# Side-chain edits in a minibinder against Microbulbifer beta-lactamase

The target is a beta-lactamase from Microbulbifer.

Target sequence: MRSILPIFIFLFGNVVFANGSDKEILQNLSLNEEMGRLKDICPSELYSKTDFVFKDRISYCRERKGDCLSKCEGGDPNFCFGLGNVLQEGGILELYPELLYAKACKEGLVIACTNRAAGLMRFEAESKQNCYSSTFKLTCSKDDAWGCAMYGLVLHEGKGFKKNDTLALEVLDSACKFDVESQACQYAQQLKSKIAESRNAVVEK

Starting binder sequence: MDENFLFRQGIPPRYISPEAIELQRLLFKLADKRPLAEVRATVYDPDFEDPEDDEEVKEIRKRIRELAKIVEEQRKKEKEKE

Predicted structure:
């Protein structure tokens, strides 16, 4: 069939113009059965064996939300991740970025797995400790600096693992491995100082 | 680290109010019990009801609506200062 009739493909109601509103995006995400299922699966179980290379799509997704969602659904996780970032800039509903991060994680984007685990930790039930903690361990092993910062945190707090400040300090050093000016490294350095203070208080008792 | 600190790669980290955290926790709790379209409708349609709701879900929707108003006002104040 010739491409002379692309209009019929676009007329089936799934085509969103470049400026699709957040309301339309949230409606489409609410009907996405795959993403709805993926949000219930632990990111450490979702993550594919083949890593996907990160490319920043936030500016593209901000300008063309509907097309960004279509590219995300088509299997490029950088558009899922970028759209998730965009929705967090303007909305009060964190649930929908979590759908997008779950999809991106499944498609092999390590930093999306870390973001999904952060949402589990911050926004969901304590029963998710084993899941988000194991995910941070996994993403740290894949050289995600925020993965290492959060793995160090959960080791210090004993969430999902037996409390282990010796290992936490080692893992927090890994958060600074590539960029000492990164927010992940800054967080890790602050947490190392907090751990040192905690140890001194215990010793002095 | 403050439990109200939210990190997300791709955007700057920010403070999240206790009300915004509670709102998200309830949205996820509701999503475990109802389709996502109803979760969205709870926030954007103040008259939305599901006749299959038990008392726990009715209380969750009520609290979500209260918190959404508070968090919307907080976000408006934040944007006015930017």
């Amino acid at each position: 069939m010739r491409s002379i009739l692309p209009i019929f493909i676009f007329l089936f109601g799934n085509v969103v113009f470049a400026n699709g509103s957040d309301k339309e995006i949230l409606q489409n995400l609410s009907l996405n059965e795959e993403m709805g299922r993926l949000k219930d699966i632990c990111p450490s179980e979702l993550y594919s064996k083949t890593d996907f290379v990160f490319k920043d799509r936030i500016s593209y997704c901000r300008e063309r939300k509907g097309d960004c969602l279509s590219k995300c659904e088509g299997g490029d996780p950088n558009f899922c991740f970028g759209l998730g970032n965009v929705l967090q800039e303007g909305g009060i509903l964190e649930l929908y970025p979590e759908l997008l991060y779950a999809k991106a994680c499944k498609e092999g984007l390590v930093i999306a797995c870390t973001n999904r685990a952060a949402g589990l930790m911050r926004f969901e039930a304590e029963s998710k400790q084993n899941c988000y903690s194991s995910t941070f361990k996994l993403t740290c092993s894949k050289d995600d600096a925020w993965g290492c910062a959060m793995y160090g945190l959960v080791l210090h707090e004993g969430k999902g693992f037996k409390k282990n400040d010796t290992l936490a300090l080692e893992v927090l050093d890994s958060a600074c491995k590539f960029d000492v000016e990164s927010q992940a490294c800054q967080y890790a350095q602050q947490l190392k100082s907090k751990i040192a203070e905690s140890r001194n208080a215990v010793v002095e008792k | 680290m403050d439990e109200n600190f939210l990190f997300r790669q791709g955007i700057p980290p920010r403070y999240i109010s206790p009300e915004a955290i509670e709102l998200q926790r309830l949205l996820f709790k509701l999503a475990d019990k109802r389709p996502l379209a109803e979760v969205r409708a709870t926030v954007y349609d103040p008259d939305f009801e599901d006749p299959e709701d038990d008392e726990e879900v009715k209380e969750i929707r009520k609290r979500i609506r209260e918190l959404a108003k508070i968090v919307e006002e907080q976000r408006k104040k934040e944007k006015e200062k930017e």

All structures and changes in binding described here come from computation, and none has been confirmed by measurement.

## Contacts from helices 1 and 2

The first step is L36P, in binder helix 2, where leucine rests against target S30 and L99. Once L36P is introduced, the predicted interaction weakens sharply relative to the parent, meaning the best design so far. Proline keeps S30 and forms a backbone hydrogen bond to target Y96, but misses L99. The lost hydrophobic contact is a likely cause, and proline may also strain the helix.

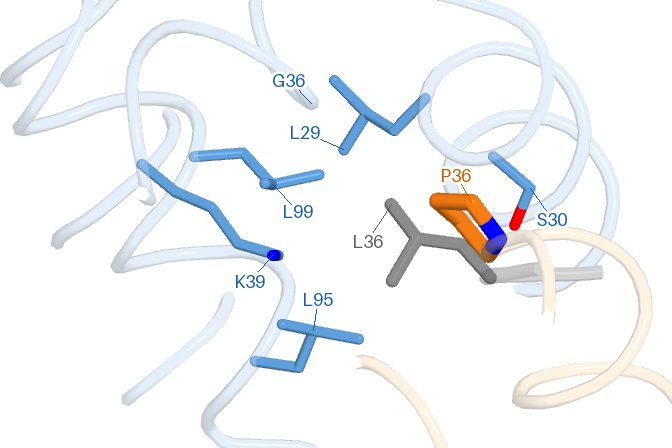
L36P is shown near target S30, L95 and L99, with the old side chain gray, the new one orange and target residues blue. Only one of the repeated predictions is pictured each time, with dashes for its possible hydrogen bonds; a bond that most other predictions lack is treated as absent in the text.

Consider R25N, in helix 1. The arginine lies against target F123 and hydrogen-bonds to the backbone of target R122. Relative to the parent, predicted affinity is neither raised nor lowered, and the edit is dropped. Asparagine only grazes target F123 and E124, while binder D32 gains a salt bridge with target K39. The arginine's hydrogen bond seems dispensable.

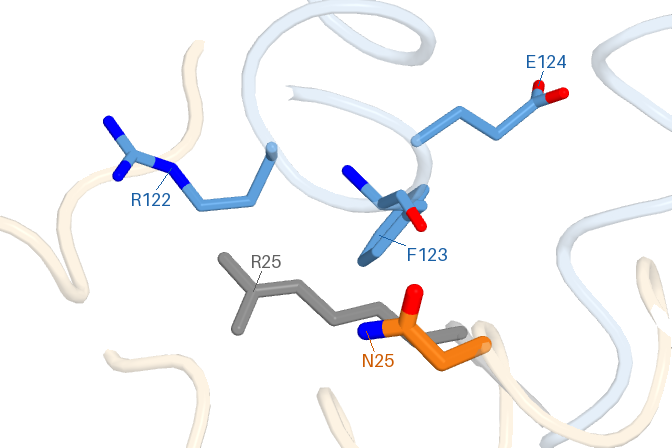
R25N is shown with target R122, F123 and E124.

L36A replaces the leucine that touches target S30 and L99. With L36A in place, the modelled binder underperforms the parent by a wide margin. Alanine reaches only S30. Because alanine suits helices well, this result points to the loss of nonpolar bulk against L99.

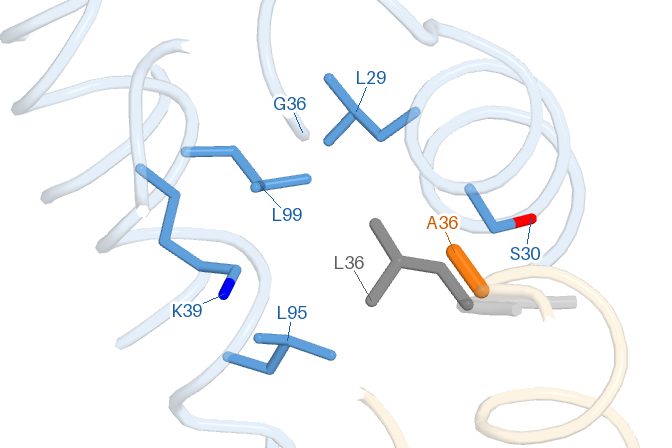
L36A is shown with target S30, L95 and L99.

R25K+F28Y changes the arginine that contacts target R122 and F123, along with the phenylalanine nestled among target L95, E98, F123 and E124. Once the pair is introduced, the predicted interaction persists essentially unaltered, so the parent stays. Lysine keeps F123 without the bond to R122, and tyrosine keeps the ring's contacts except E98. Both edits may be neutral, or their effects may cancel.

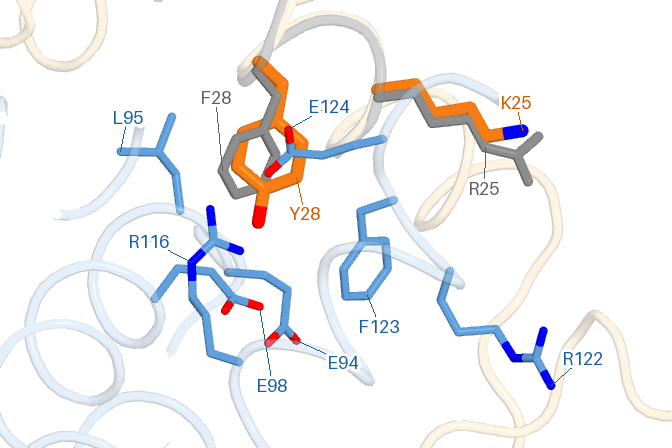
R25K+F28Y is shown with target L95, E98, R122, F123 and E124.

## Around target residues 89 to 95

Consider R75E, in helix 3, where arginine hydrogen-bonds to the backbone of target E89 and G91. Computed affinity is about level with the parent's, and the edit is not kept. Glutamate cannot donate those bonds and merely brushes target I92, which suggests that they contribute little.

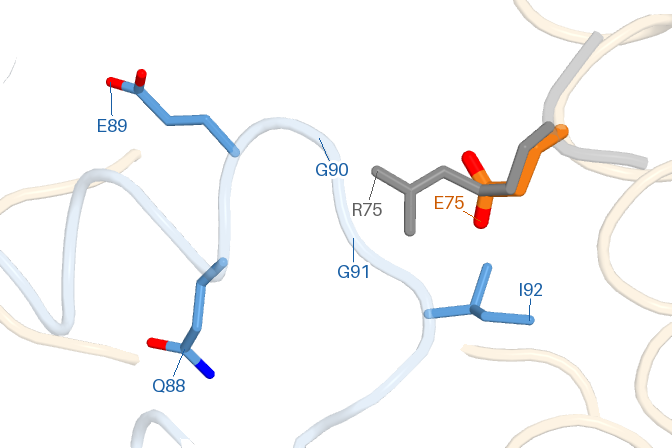
R75E is shown with target E89, G91 and I92.

A31E+V43W alters an alanine in faint contact with target K39 and L95, and a valine that sits against target L93. With both in place, the binder is predicted to fall far below the parent. Glutamate forms a salt bridge with K39 but lies near the like charges of target E33 and D40. Tryptophan only skims target E94, and both it and binder Y44 lose L93. Charge repulsion, poorer packing or both could be responsible.

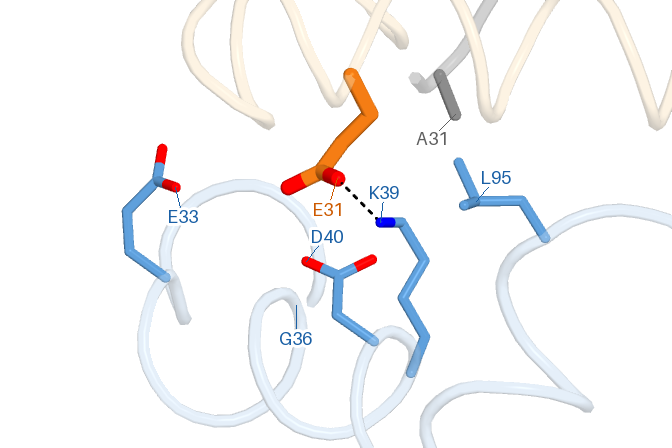
A31E is shown with target E33, K39 and D40.

In D2S+Q24R, the aspartate being replaced hardly meets target R122. The glutamine contacts target E94 and F123 and hydrogen-bonds to the backbone of target I92 and E94. Once these edits are introduced, the modelled interaction weakens greatly. Serine remains marginal, while arginine trades the backbone bonds for a salt bridge with E94. That trade is the likelier cause, although D2S is not tested separately.

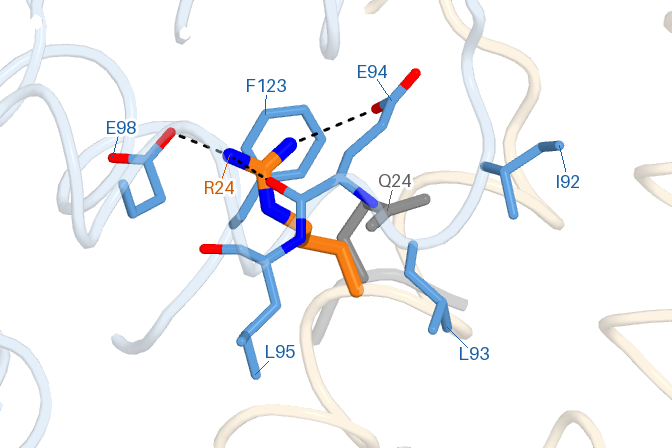
Q24R is shown with target I92, E94 and F123.

## Helix 1 beside target F123

Consider R25K alone, at the arginine that leans on target F123 and bonds to the backbone of target R122. Relative to the parent, predicted affinity is raised, and this design becomes the new parent. Lysine retains F123 and gives up the hydrogen bond. Elsewhere, binder F5 gains target W146 and binder R75 loses its bond to target G91.

The contacts do not fully explain the gain. Lysine's aliphatic stem may suit the F123 ring, which the shorter asparagine hardly reaches, without bringing a bulky guanidinium close to R122. The neutral result for R25K+F28Y now suggests that tyrosine cancels the benefit.

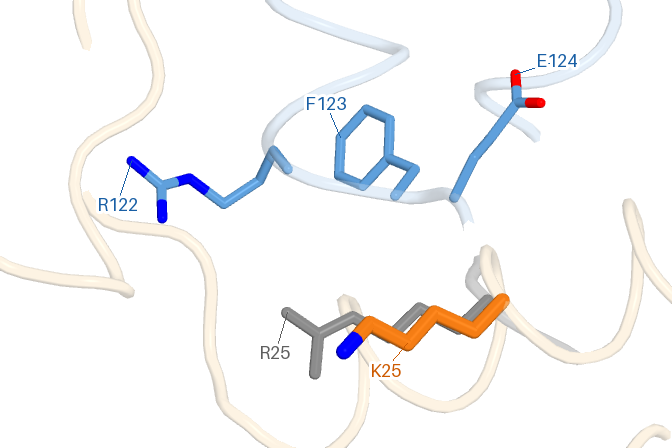
R25K is shown with target R122, F123 and E124.

F28Q replaces the ring that contacts target L95, E98, F123 and E124. With F28Q in place, the binder is expected to bind far more weakly than the parent. Glutamine touches and hydrogen-bonds to E124 but loses the rest. A polar contact apparently cannot replace aromatic packing against L95 and F123, which tyrosine largely preserves.

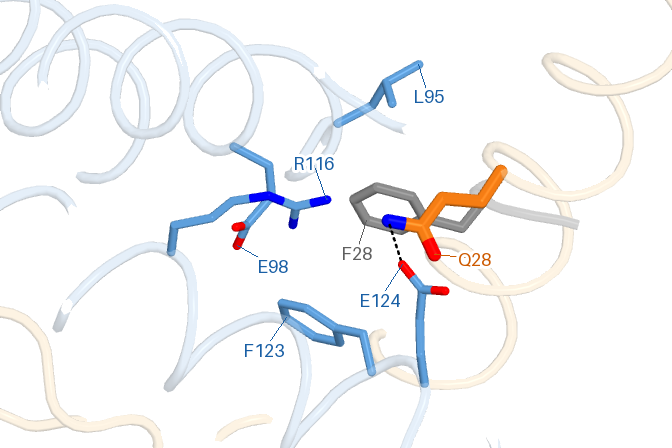
F28Q is shown with target L95, E98, F123 and E124.

E3N+Q24W changes a glutamate whose backbone bonds to target R122, and the glutamine that contacts target F123 and bonds to the backbone of target I92 and E94. Once the pair is introduced, the predicted interaction weakens. Asparagine preserves the R122 bond. Tryptophan still contacts E94 and F123 and bonds to I92, but loses the bond to E94. As with Q24R, this suggests that glutamine's amide fits the target backbone well, though neither edit is isolated.

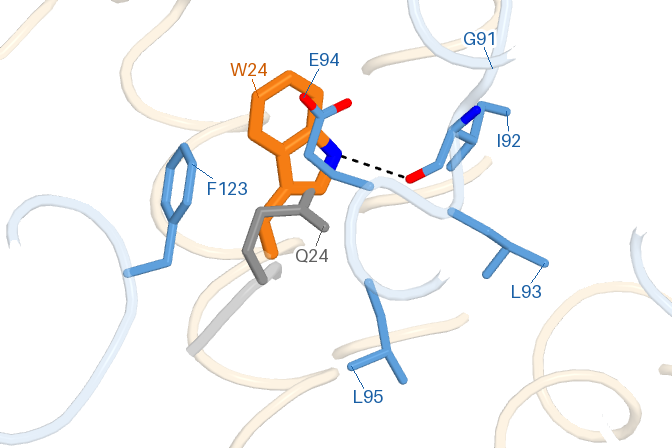
Q24W is shown with target I92, E94 and F123.

## Packing along helices 1 and 2

Consider R40K, in helix 2, where arginine lies along target L26 and Q27. Relative to the parent, computed affinity is lowered. Lysine keeps L26, but a hydrogen bond replaces the packing against Q27. This site may value close surface contact more than an added polar bond.

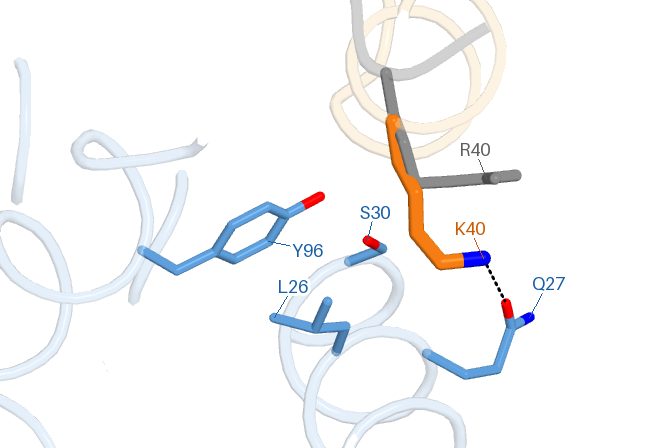
R40K is shown with target L26, Q27 and Y96.

L36I+V43T edits the leucine, which in this parent touches target S30, L95 and L99, and the valine beside target L93. With both in place, the modelled binder trails the parent badly. Isoleucine keeps leucine's partners, whereas threonine loses L93 and only grazes target E94. Binder R14 also loses its salt bridge with E94, and the backbone bond from binder Q24 shifts from target I92 to L93. Losing valine's hydrophobic contact is a plausible cause, as with V43W, but isoleucine's different branching may also matter.

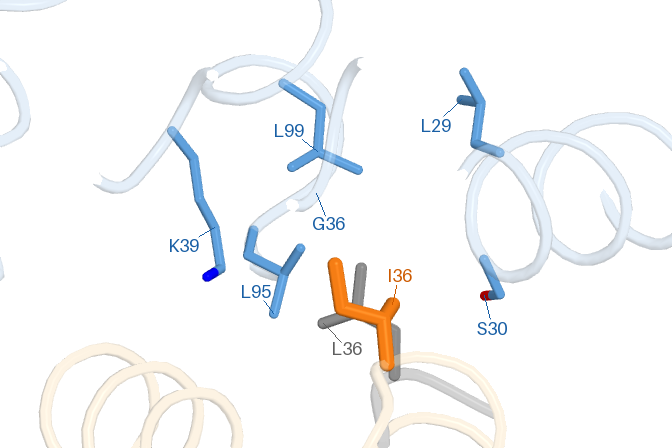
L36I is shown with target S30, L95 and L99.

L23A shortens a helix 1 leucine that makes only slight contact with target I92. Once L23A is introduced, the predicted interaction weakens severely. Alanine has no steady target contact, and the binder's N-terminal loop rearranges its contacts. So small a direct loss does not explain the result. Leucine may instead support the binder's own fold.

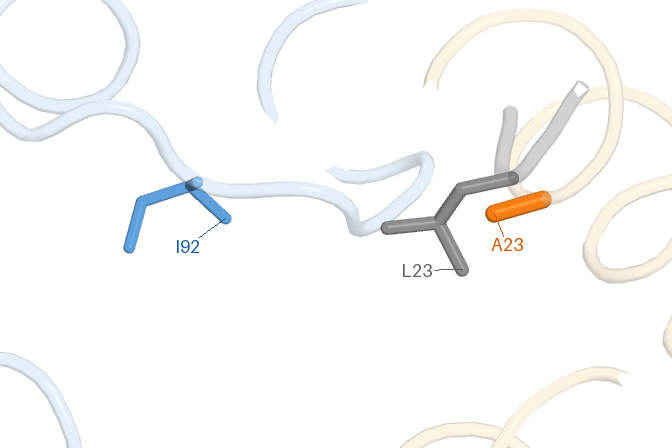
L23A is shown with target I92.

## The N-terminal loop and helices 2 and 3

Consider Q9N+R40L. The loop glutamine contacts target I111 and W146, hydrogen-bonds to target D144, and bonds through its backbone to target N85 and N115. The arginine lies along target L26 and Q27. Relative to the parent, predicted affinity is raised, and both edits are carried forward alongside R25K.

Asparagine keeps glutamine's contacts and adds target F81 and a hydrogen bond to the I111 backbone. Leucine keeps L26 and Q27 and adds target Y96, while binder F7 shifts from target T114 and A118 toward Y187. The shorter amide may fit its pocket more snugly, and leucine may suit a largely nonpolar patch, but the credit cannot be divided.

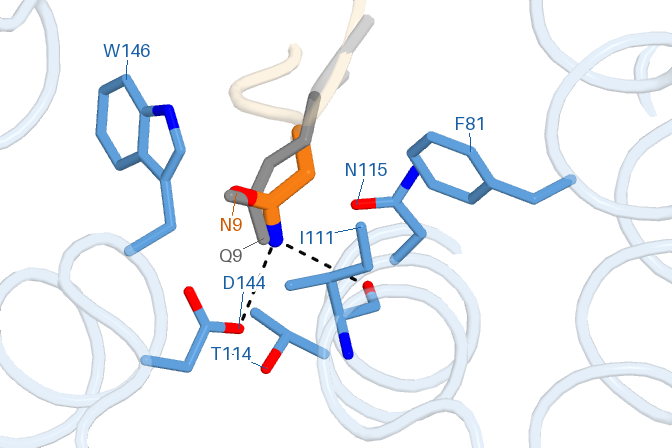
Q9N is shown with target F81, I111, N115, D144 and W146.

A37V enlarges a helix 2 alanine that scarcely reaches target S30. With A37V in place, the binder is predicted to match the parent, which is retained. Valine contacts target S30 and L31, and binder Y44 picks up target L93. These additions may be too peripheral to matter.

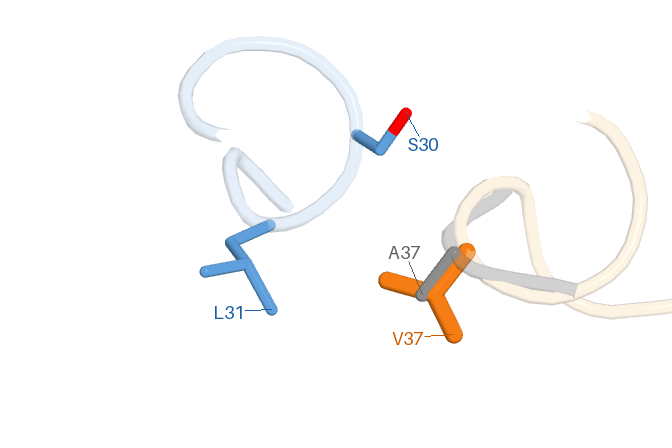
A37V is shown with target S30 and L31.

E72K reverses the charge of a helix 3 glutamate that rests against target I92. Once E72K is introduced, the computed interaction is essentially unchanged, and the edit is not kept. Lysine makes the same contact, so the aliphatic stem common to both residues probably matters more than the charge.

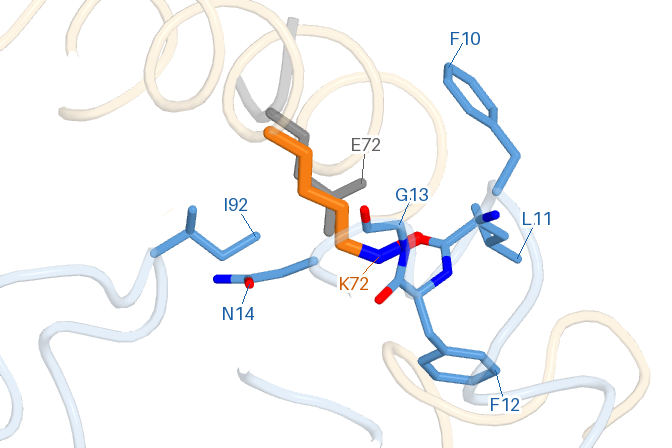
E72K is shown with target I92 and target residues F10 to N14.

## The resulting design and the target's preferences

The best design overall carries Q9N+R25K+R40L. It is predicted to bind far better than the starting design, and its interface is modelled with confidence.

Final binder sequence: MDENFLFRNGIPPRYISPEAIELQKLLFKLADKRPLAEVLATVYDPDFEDPEDDEEVKEIRKRIRELAKIVEEQRKKEKEKE

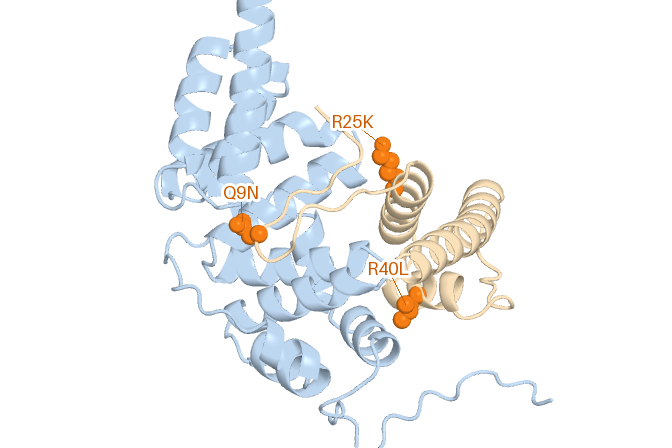
The whole final complex is shown with the target pale blue, the binder pale orange and the side chains that differ from the start as orange spheres.

The predictions favor well-fitted hydrophobic side chains on the binder's helices. These are phenylalanine at 28 against target L95 and F123, leucine at 36 against target L99, and leucine at 23, perhaps for structural reasons. Valine at 43 beside target L93 and leucine at 40 beside target L26 and Y96 also appear suitable, though that evidence comes from paired edits.

Among polar residues, the predictions favor lysine at binder position 25, against target F123. Paired edits also support glutamine at 24, bonded to the backbone of target I92 and E94, and asparagine at 9, among target F81, I111, D144 and W146. Binder F7, against target W146 and M150, and binder R8, in a salt bridge with target E98, help seat the loop in the model but are untested. Binder positions 37, 72 and 75 tolerate the edits tried without predicted gain.

The predictions disfavor shrinking binder L23 or L36, placing proline at 36, removing the ring at 28 and using lysine at 40. Less certainly, they disfavor bulkier residues at 24, tryptophan or threonine at 43, and an acid at 31 near target E33 and D40. In these models, a new hydrogen bond or salt bridge does not make up for lost hydrophobic packing.